# A minibinder and the tryptophan loop of a cytoplasmic protein

We started with a minibinder of 71 residues whose first and third helices lay against a loop of its target, a cytoplasmic protein or possibly one domain of it.

The target: MQTFLPCPDFKKSLQALDYRRLGKQRVEAYQIIRAIKQGGGWRHHPAVKMWRGHVNALKLYYNLALEEWTSRGYKNRMRRMSIRGRIAYPTWFGNDKFHAAHRSNLLRKDQSYYSRFGWKEPPDLPYKWGQN

The starting design: SAAEYRRYVFAFIERLLEDGPDERTVEVFERVLRVARDSEDAELRRDSRDYARAIARFIPASELRRFADLQ

The predicted pose of the binder on its target:
């Protein structure tokens, strides 16, 4: 369970993902939102901790993941989430080292696909969960 | 510690979802079930039931029968 943010922009980050990462992001973002709102065994997961207090931003990321999925011609059975109130972005969002670690992680997962973007990071940087 | 246990379980389930079950999967499932039954930490017992449910989908029915008394 993790979120992929290679860019300091949700839409551009999701547009960069290969189909396997994008397909998983819809489900994983939903699971993180659910763990924030309802608790359960996953509430201690670092992916949940990094988005805690920023559920509206994560709902936006989730809705944009659904939009990118359908724009690529895939069928979508997952419901969009309503966003009510302010969207407060997490403090790690826009940090260059944070996004570089996410680019590095994607390069490690599928170098042949992600080489197209000209990212210069080595594929072995530790994944960053972010802290608020 | 509970934090080390949770980190291990989260990493295991991540690999399980990505790569599918392997020769350790039944052993880890049993360990999680025993924590769900036996831990002195009530929160860890409740959380471990959730973890066991996530792993159980990858356990053959014949192996699930071995653990009926733990569930």
């Amino acid at each position: 369970m993790q979120t992929f943010l290679p860019c300091p922009d949700f839409k551009k980050s999701l547009q960069a993902l290969d189909y396997r990462r994008l397909g998983k992001q819809r489900v994983e973002a939903y699971q993180i939102i659910r763990a924030i709102k309802q608790g359960g065994g996953w509430r201690h997961h670092p992916a949940v901790k990094m988005w805690r207090g920023h559920v509206n931003a994560l709902k936006l990321y989730y809705n944009l993941a659904l939009e990118e999925w359908t724009s690529r011609g895939y069928k979508n059975r997952m419901r969009r989430m309503s966003i009510r109130g302010r969207i407060a972005y997490p403090t790690w969002f826009g940090n260059d080292k944070f996004h570089a670690a996410h680019r590095s992680n994607l390069l490690r997962k599928d170098q042949s696909y992600y080489s197209r973007f000209g990212w210069k990071e080595p594929p072995d940087l530790p994944y960053k969960w972010g802290q608020n | 510690s509970a934090a080390e246990y949770r980190r291990y379980v989260f990493a295991f389930i991540e690999r399980l979802l990505e790569d599918g079950p392997d020769e350790r999967t039944v052993e880890v499932f049993e360990r999680v079930l025993r924590v769900a039954r036996d831990s002195e930490d009530a929160e860890l017992r409740r959380d471990s039931r959730d973890y066991a449910r996530a792993i159980a989908r990858f356990i053959p029915a014949s192996e699930l029968r071995r653990f009926a008394d733990l569930q």

From helix 1, the binder's F10 rested against the target's W42, H44 and H45, while I13 touched W42 and R6 leaned on H44. The binder's E14 made a hydrogen bond to the backbone of target M1. From helix 3, E43 and D47 formed salt bridges with target R43, and D50 and Y51 hydrogen-bonded to the backbone of target G41.

Nothing here was measured: the structures were computed, and the effects on binding are a model's presumably sensible guesses. Each trial made one swap in the working design, meaning the best design up to that point.

## Around the loop

The first trial swapped E to L at position 43 of the binder, and the predicted effect was negative. Glutamate had paired with the target's R43, and with leucine the binder could not be placed reliably. Leucine cannot form a salt bridge, which probably explains the loss.

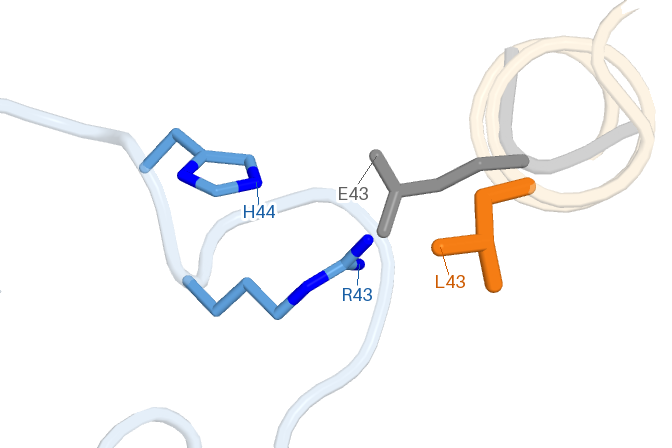
E to L at binder position 43, with the old side chain in gray, the new one in orange, and target R43 and H44 in blue. These views use one predicted model apiece and draw its polar contacts as dashes; a bond that most other predictions lack is treated as absent in the text.

With F to T at position 10, the design was predicted to bind far worse. The phenyl ring had lain against target W42, H44 and H45, and no dependable complex emerged without it. Threonine was presumably too small to span those three residues.

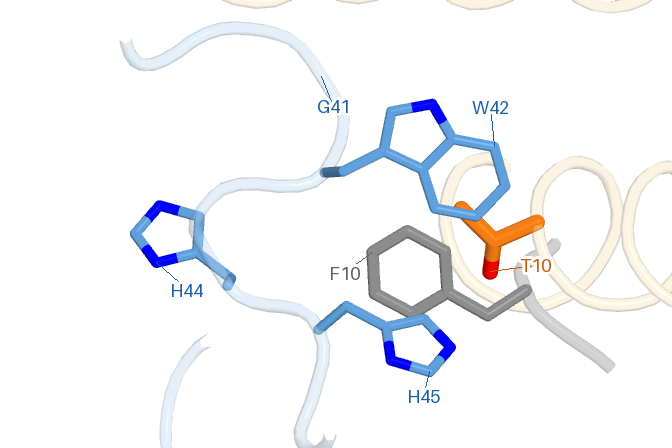
F to T at position 10, with target G41, W42, H44 and H45.

On helix 3, A to L at position 54 had a negative predicted effect. Alanine had only grazed target W42. Leucine may have crowded the tryptophan, but the variant's placement was too uncertain to tell.

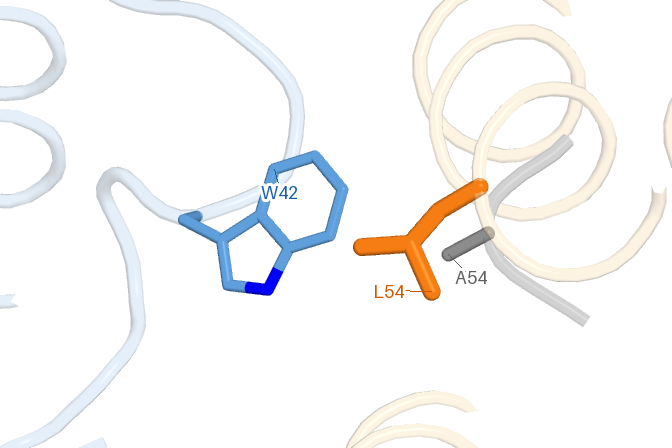
A to L at position 54, beside target W42.

Next came R to E at position 6, with a strongly negative predicted effect. Arginine had rested on target H44, close to the positive charge of target R43. Reversing the charge could in principle have turned repulsion into attraction, yet it gave no convincing binding arrangement.

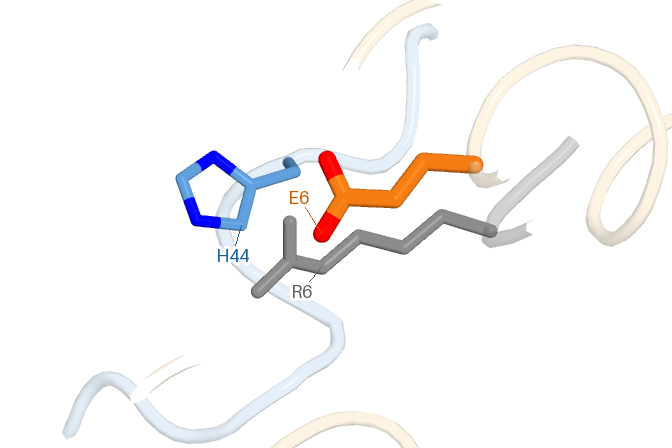
R to E at position 6, beside target H44.

Swapping Y to I at position 51 made predicted binding much worse. Tyrosine had touched target G41 and hydrogen-bonded to its backbone. Isoleucine has neither the reach nor the hydroxyl for that, which may be why the binder's position became uncertain.

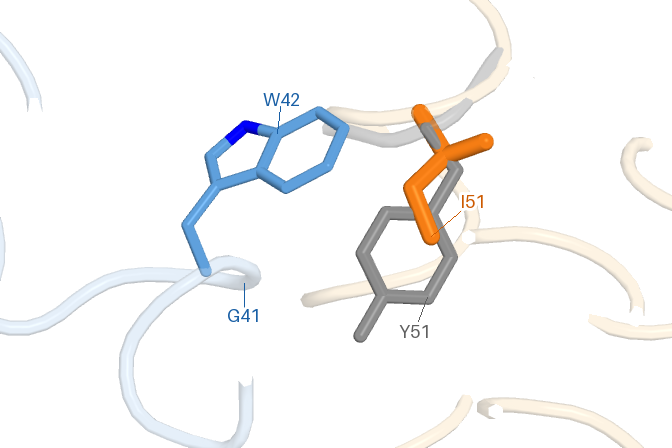
Y to I at position 51, overlaid on the earlier design's pose, with target G41 and W42.

For F to Y at position 10, the predicted effect was strongly positive. The ring kept its contacts with target W42, H44 and H45, and the added hydroxyl bonded to the backbone of G41. Elsewhere, the binder's E14 gained a hydrogen bond to H45, and its Y51 came against W42. Glycine leaves its backbone accessible, and tyrosine seemed to exploit this without giving up any packing. This became the working design.

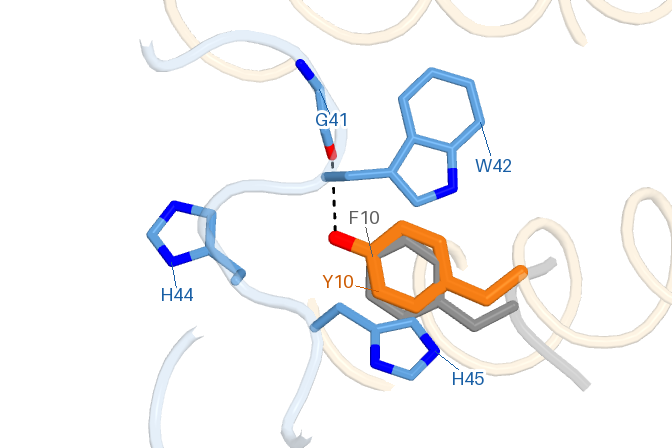
F to Y at position 10, with target G41, W42, H44 and H45.

## Beside the target's G41 and W42

The swap of I to V at position 13 left predicted binding about the same. Valine, one carbon smaller, still reached target W42. The binder's E14 lost its bond to H45, while its R46 was no longer near the like charge of target R43, so a small loss and gain may have cancelled. The working design kept isoleucine.

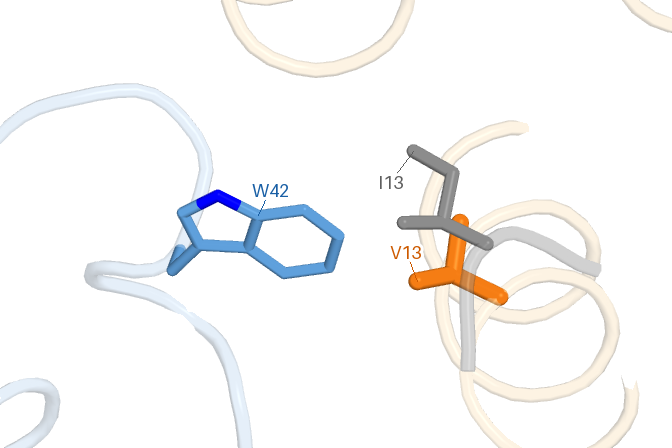
I to V at position 13, beside target W42.

With Y to F at position 51, the binder was predicted to bind worse. The ring still lay against target G41 and W42, but the bond to the G41 backbone went with the hydroxyl. The binder's Y10 gained a bond to the backbone of target H44, apparently too little to compensate.

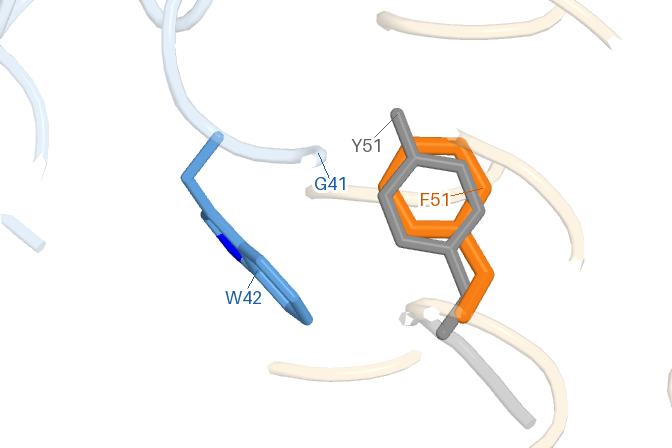
Y to F at position 51, with target G41 and W42.

A trial of Y to V at position 51 gave a large negative predicted effect. No trustworthy fit was found. A short, branched side chain probably could replace neither tyrosine's hydrogen bond nor its contact with target W42.

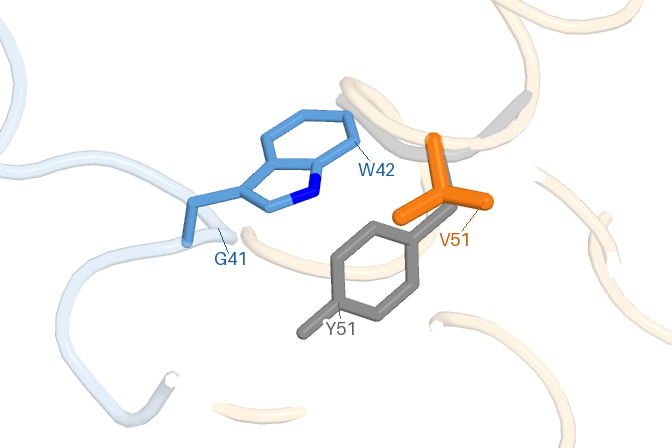
Y to V at position 51, overlaid on the earlier design's pose, with target G41 and W42.

One residue away, D to E at position 50 was predicted to make little difference. The longer acid kept the hydrogen bond to the target's G41 backbone and shifted its packing from G41 to W42. Either length seemed acceptable, and aspartate stayed.

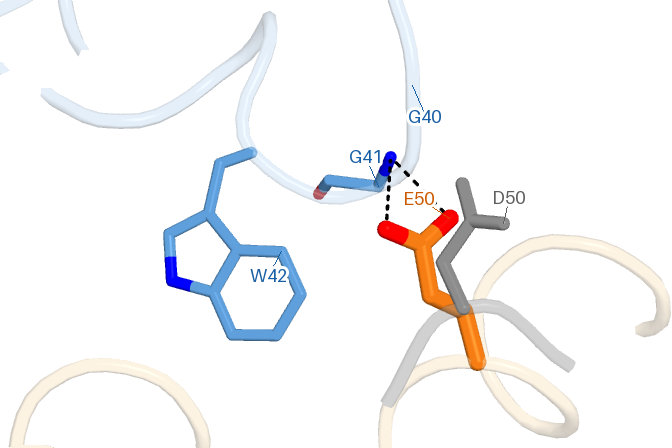
D to E at position 50, with target G40, G41 and W42.

After Y to L at position 51, predicted binding was far worse. Leucine touched target G41 and W42 but lacked the hydrogen bond. Seemingly helpful changes elsewhere, including a bond from the binder's Y10 to the H44 backbone, did not rescue it. Phenylalanine had lost the same G41 bond at less cost, suggesting that the flat ring mattered too.

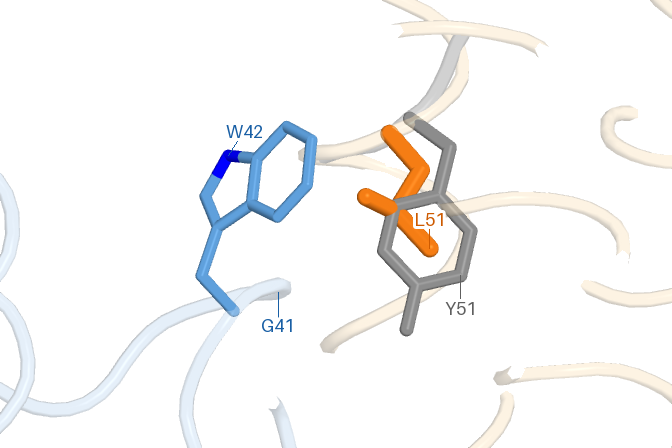
Y to L at position 51, with target G41 and W42.

The predicted effect of Y to W at position 51 was strongly negative. The binder had no clear placement on the target. Tryptophan is aromatic, but it is bulkier and holds its hydrogen-bond donor elsewhere, so it likely could not meet target G41 as tyrosine had.

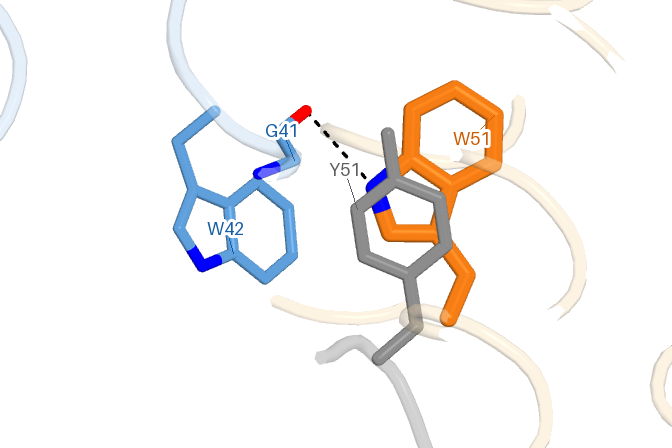
Y to W at position 51, with target G41 and W42.

## Along the binder's first helix

With E to Q at position 14, the design was predicted to bind worse. Glutamine kept the bond to the backbone of target M1 but lost the one to H45. That bond had also vanished in the position 13 trial without a net penalty, so the missing negative charge may have contributed here.

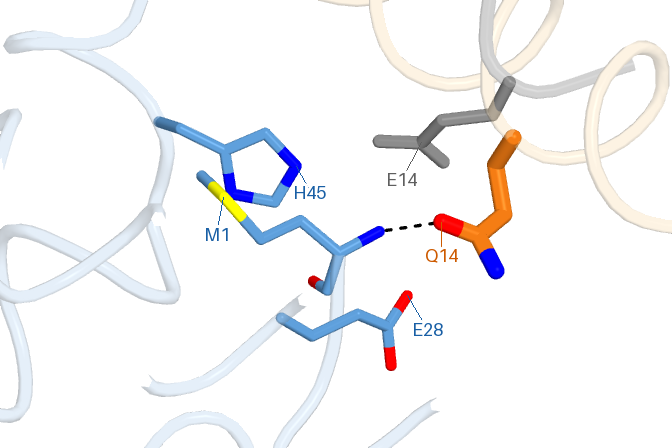
E to Q at position 14, with target M1, E28 and H45.

For R to Q at position 6, the predicted effect was negative. Glutamine removed the like charge near target R43 but only brushed H44. The lost packing apparently outweighed any relief from repulsion.

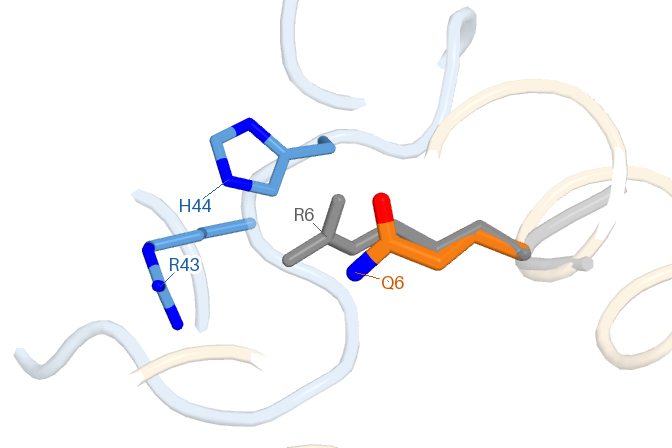
R to Q at position 6, with target R43 and H44.

Swapping R to A at position 6 made predicted binding much worse. The complex could not be modelled with confidence, and a lone methyl group was unlikely to reach target H44 as arginine had.

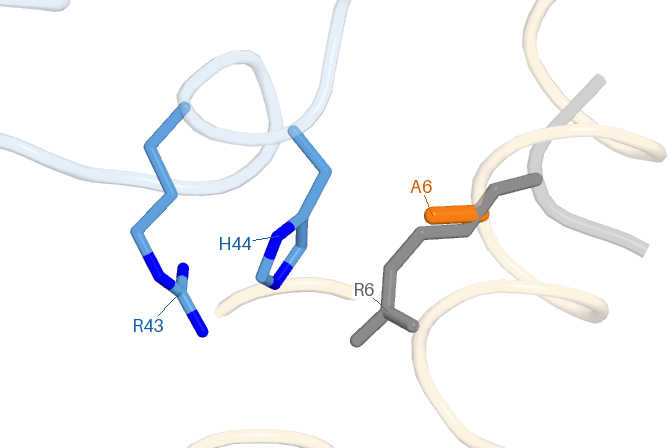
R to A at position 6, with target R43 and H44.

The trial of R to K at position 6 had a strongly negative predicted effect. Lysine kept the charge and much of the length, yet gave no reliable fit. This suggested that arginine's flat guanidinium group suited target H44, although the contacts did not explain why lysine fared worse than glutamine.

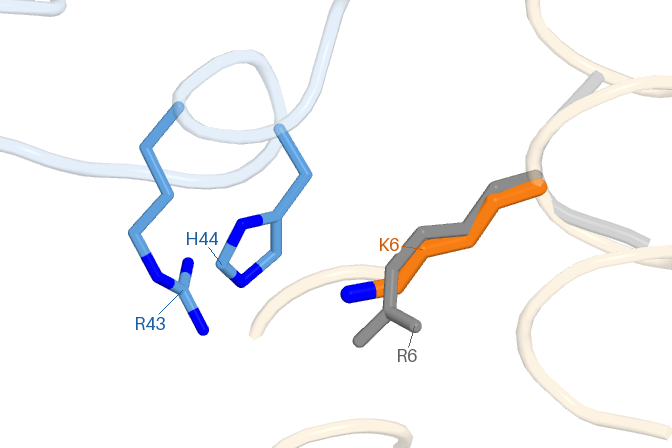
R to K at position 6, with target R43 and H44.

With Y to R at position 10, the binder was predicted to bind far worse. Tyrosine had joined ring packing to a backbone hydrogen bond, whereas arginine left the binding arrangement in doubt. A flexible, charged chain was probably a poor match for target W42, H44 and H45.

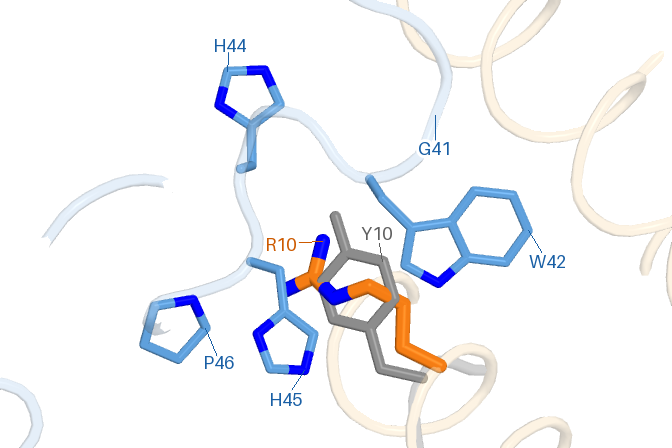
Y to R at position 10, overlaid on the earlier design's pose, with target G41, W42, H44, H45 and P46.

For E to D at position 14, the predicted effect was positive. Aspartate kept the charge and the bonds to target M1 and H45, and the binder's Y10 gained a bond to the H44 backbone. The shorter acid may have held the same partners with less flexibility, or let the helix sit more snugly. This swap entered the working design.

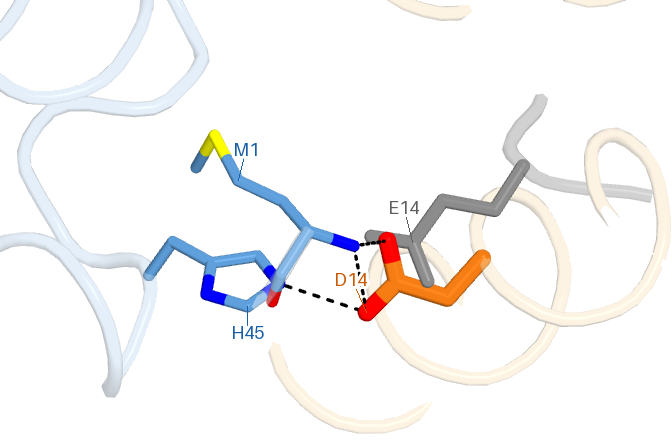
E to D at position 14, with target M1 and H45.

## The interface as a whole

The best design carried F to Y at position 10 and E to D at position 14. It was predicted to bind far better than the start, through a confidently modelled interface.

Its sequence: SAAEYRRYVYAFIDRLLEDGPDERTVEVFERVLRVARDSEDAELRRDSRDYARAIARFIPASELRRFADLQ

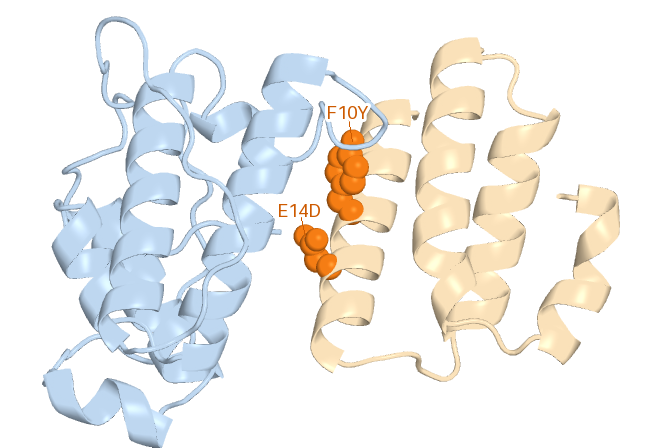
The final complex, with the target in pale blue, the binder in pale orange, and the changed side chains Y10 and D14 as orange spheres.

For this target, the predictions favored tyrosines at binder positions 10 and 51, each laying a ring against W42 and offering a hydroxyl to the loop's backbone. They favored arginine at position 6 against target H44, despite the like charge nearby. They also favored acids: a short one at position 14 for target M1 and H45, and glutamate at position 43 for target R43.

Position 13 tolerated isoleucine or valine, and position 50 either acid. In the final model, the binder's D47 paired with target R43 and its E18 with target R21 and K24, though no trial tested those bridges.

The predictions argued against leucine in place of the small alanine at position 54, against neutral replacements for the acids at 14 and 43, and against every substitute tried for R6. At positions 10 and 51, they disfavored any tested side chain that lacked tyrosine's combination of ring and hydroxyl.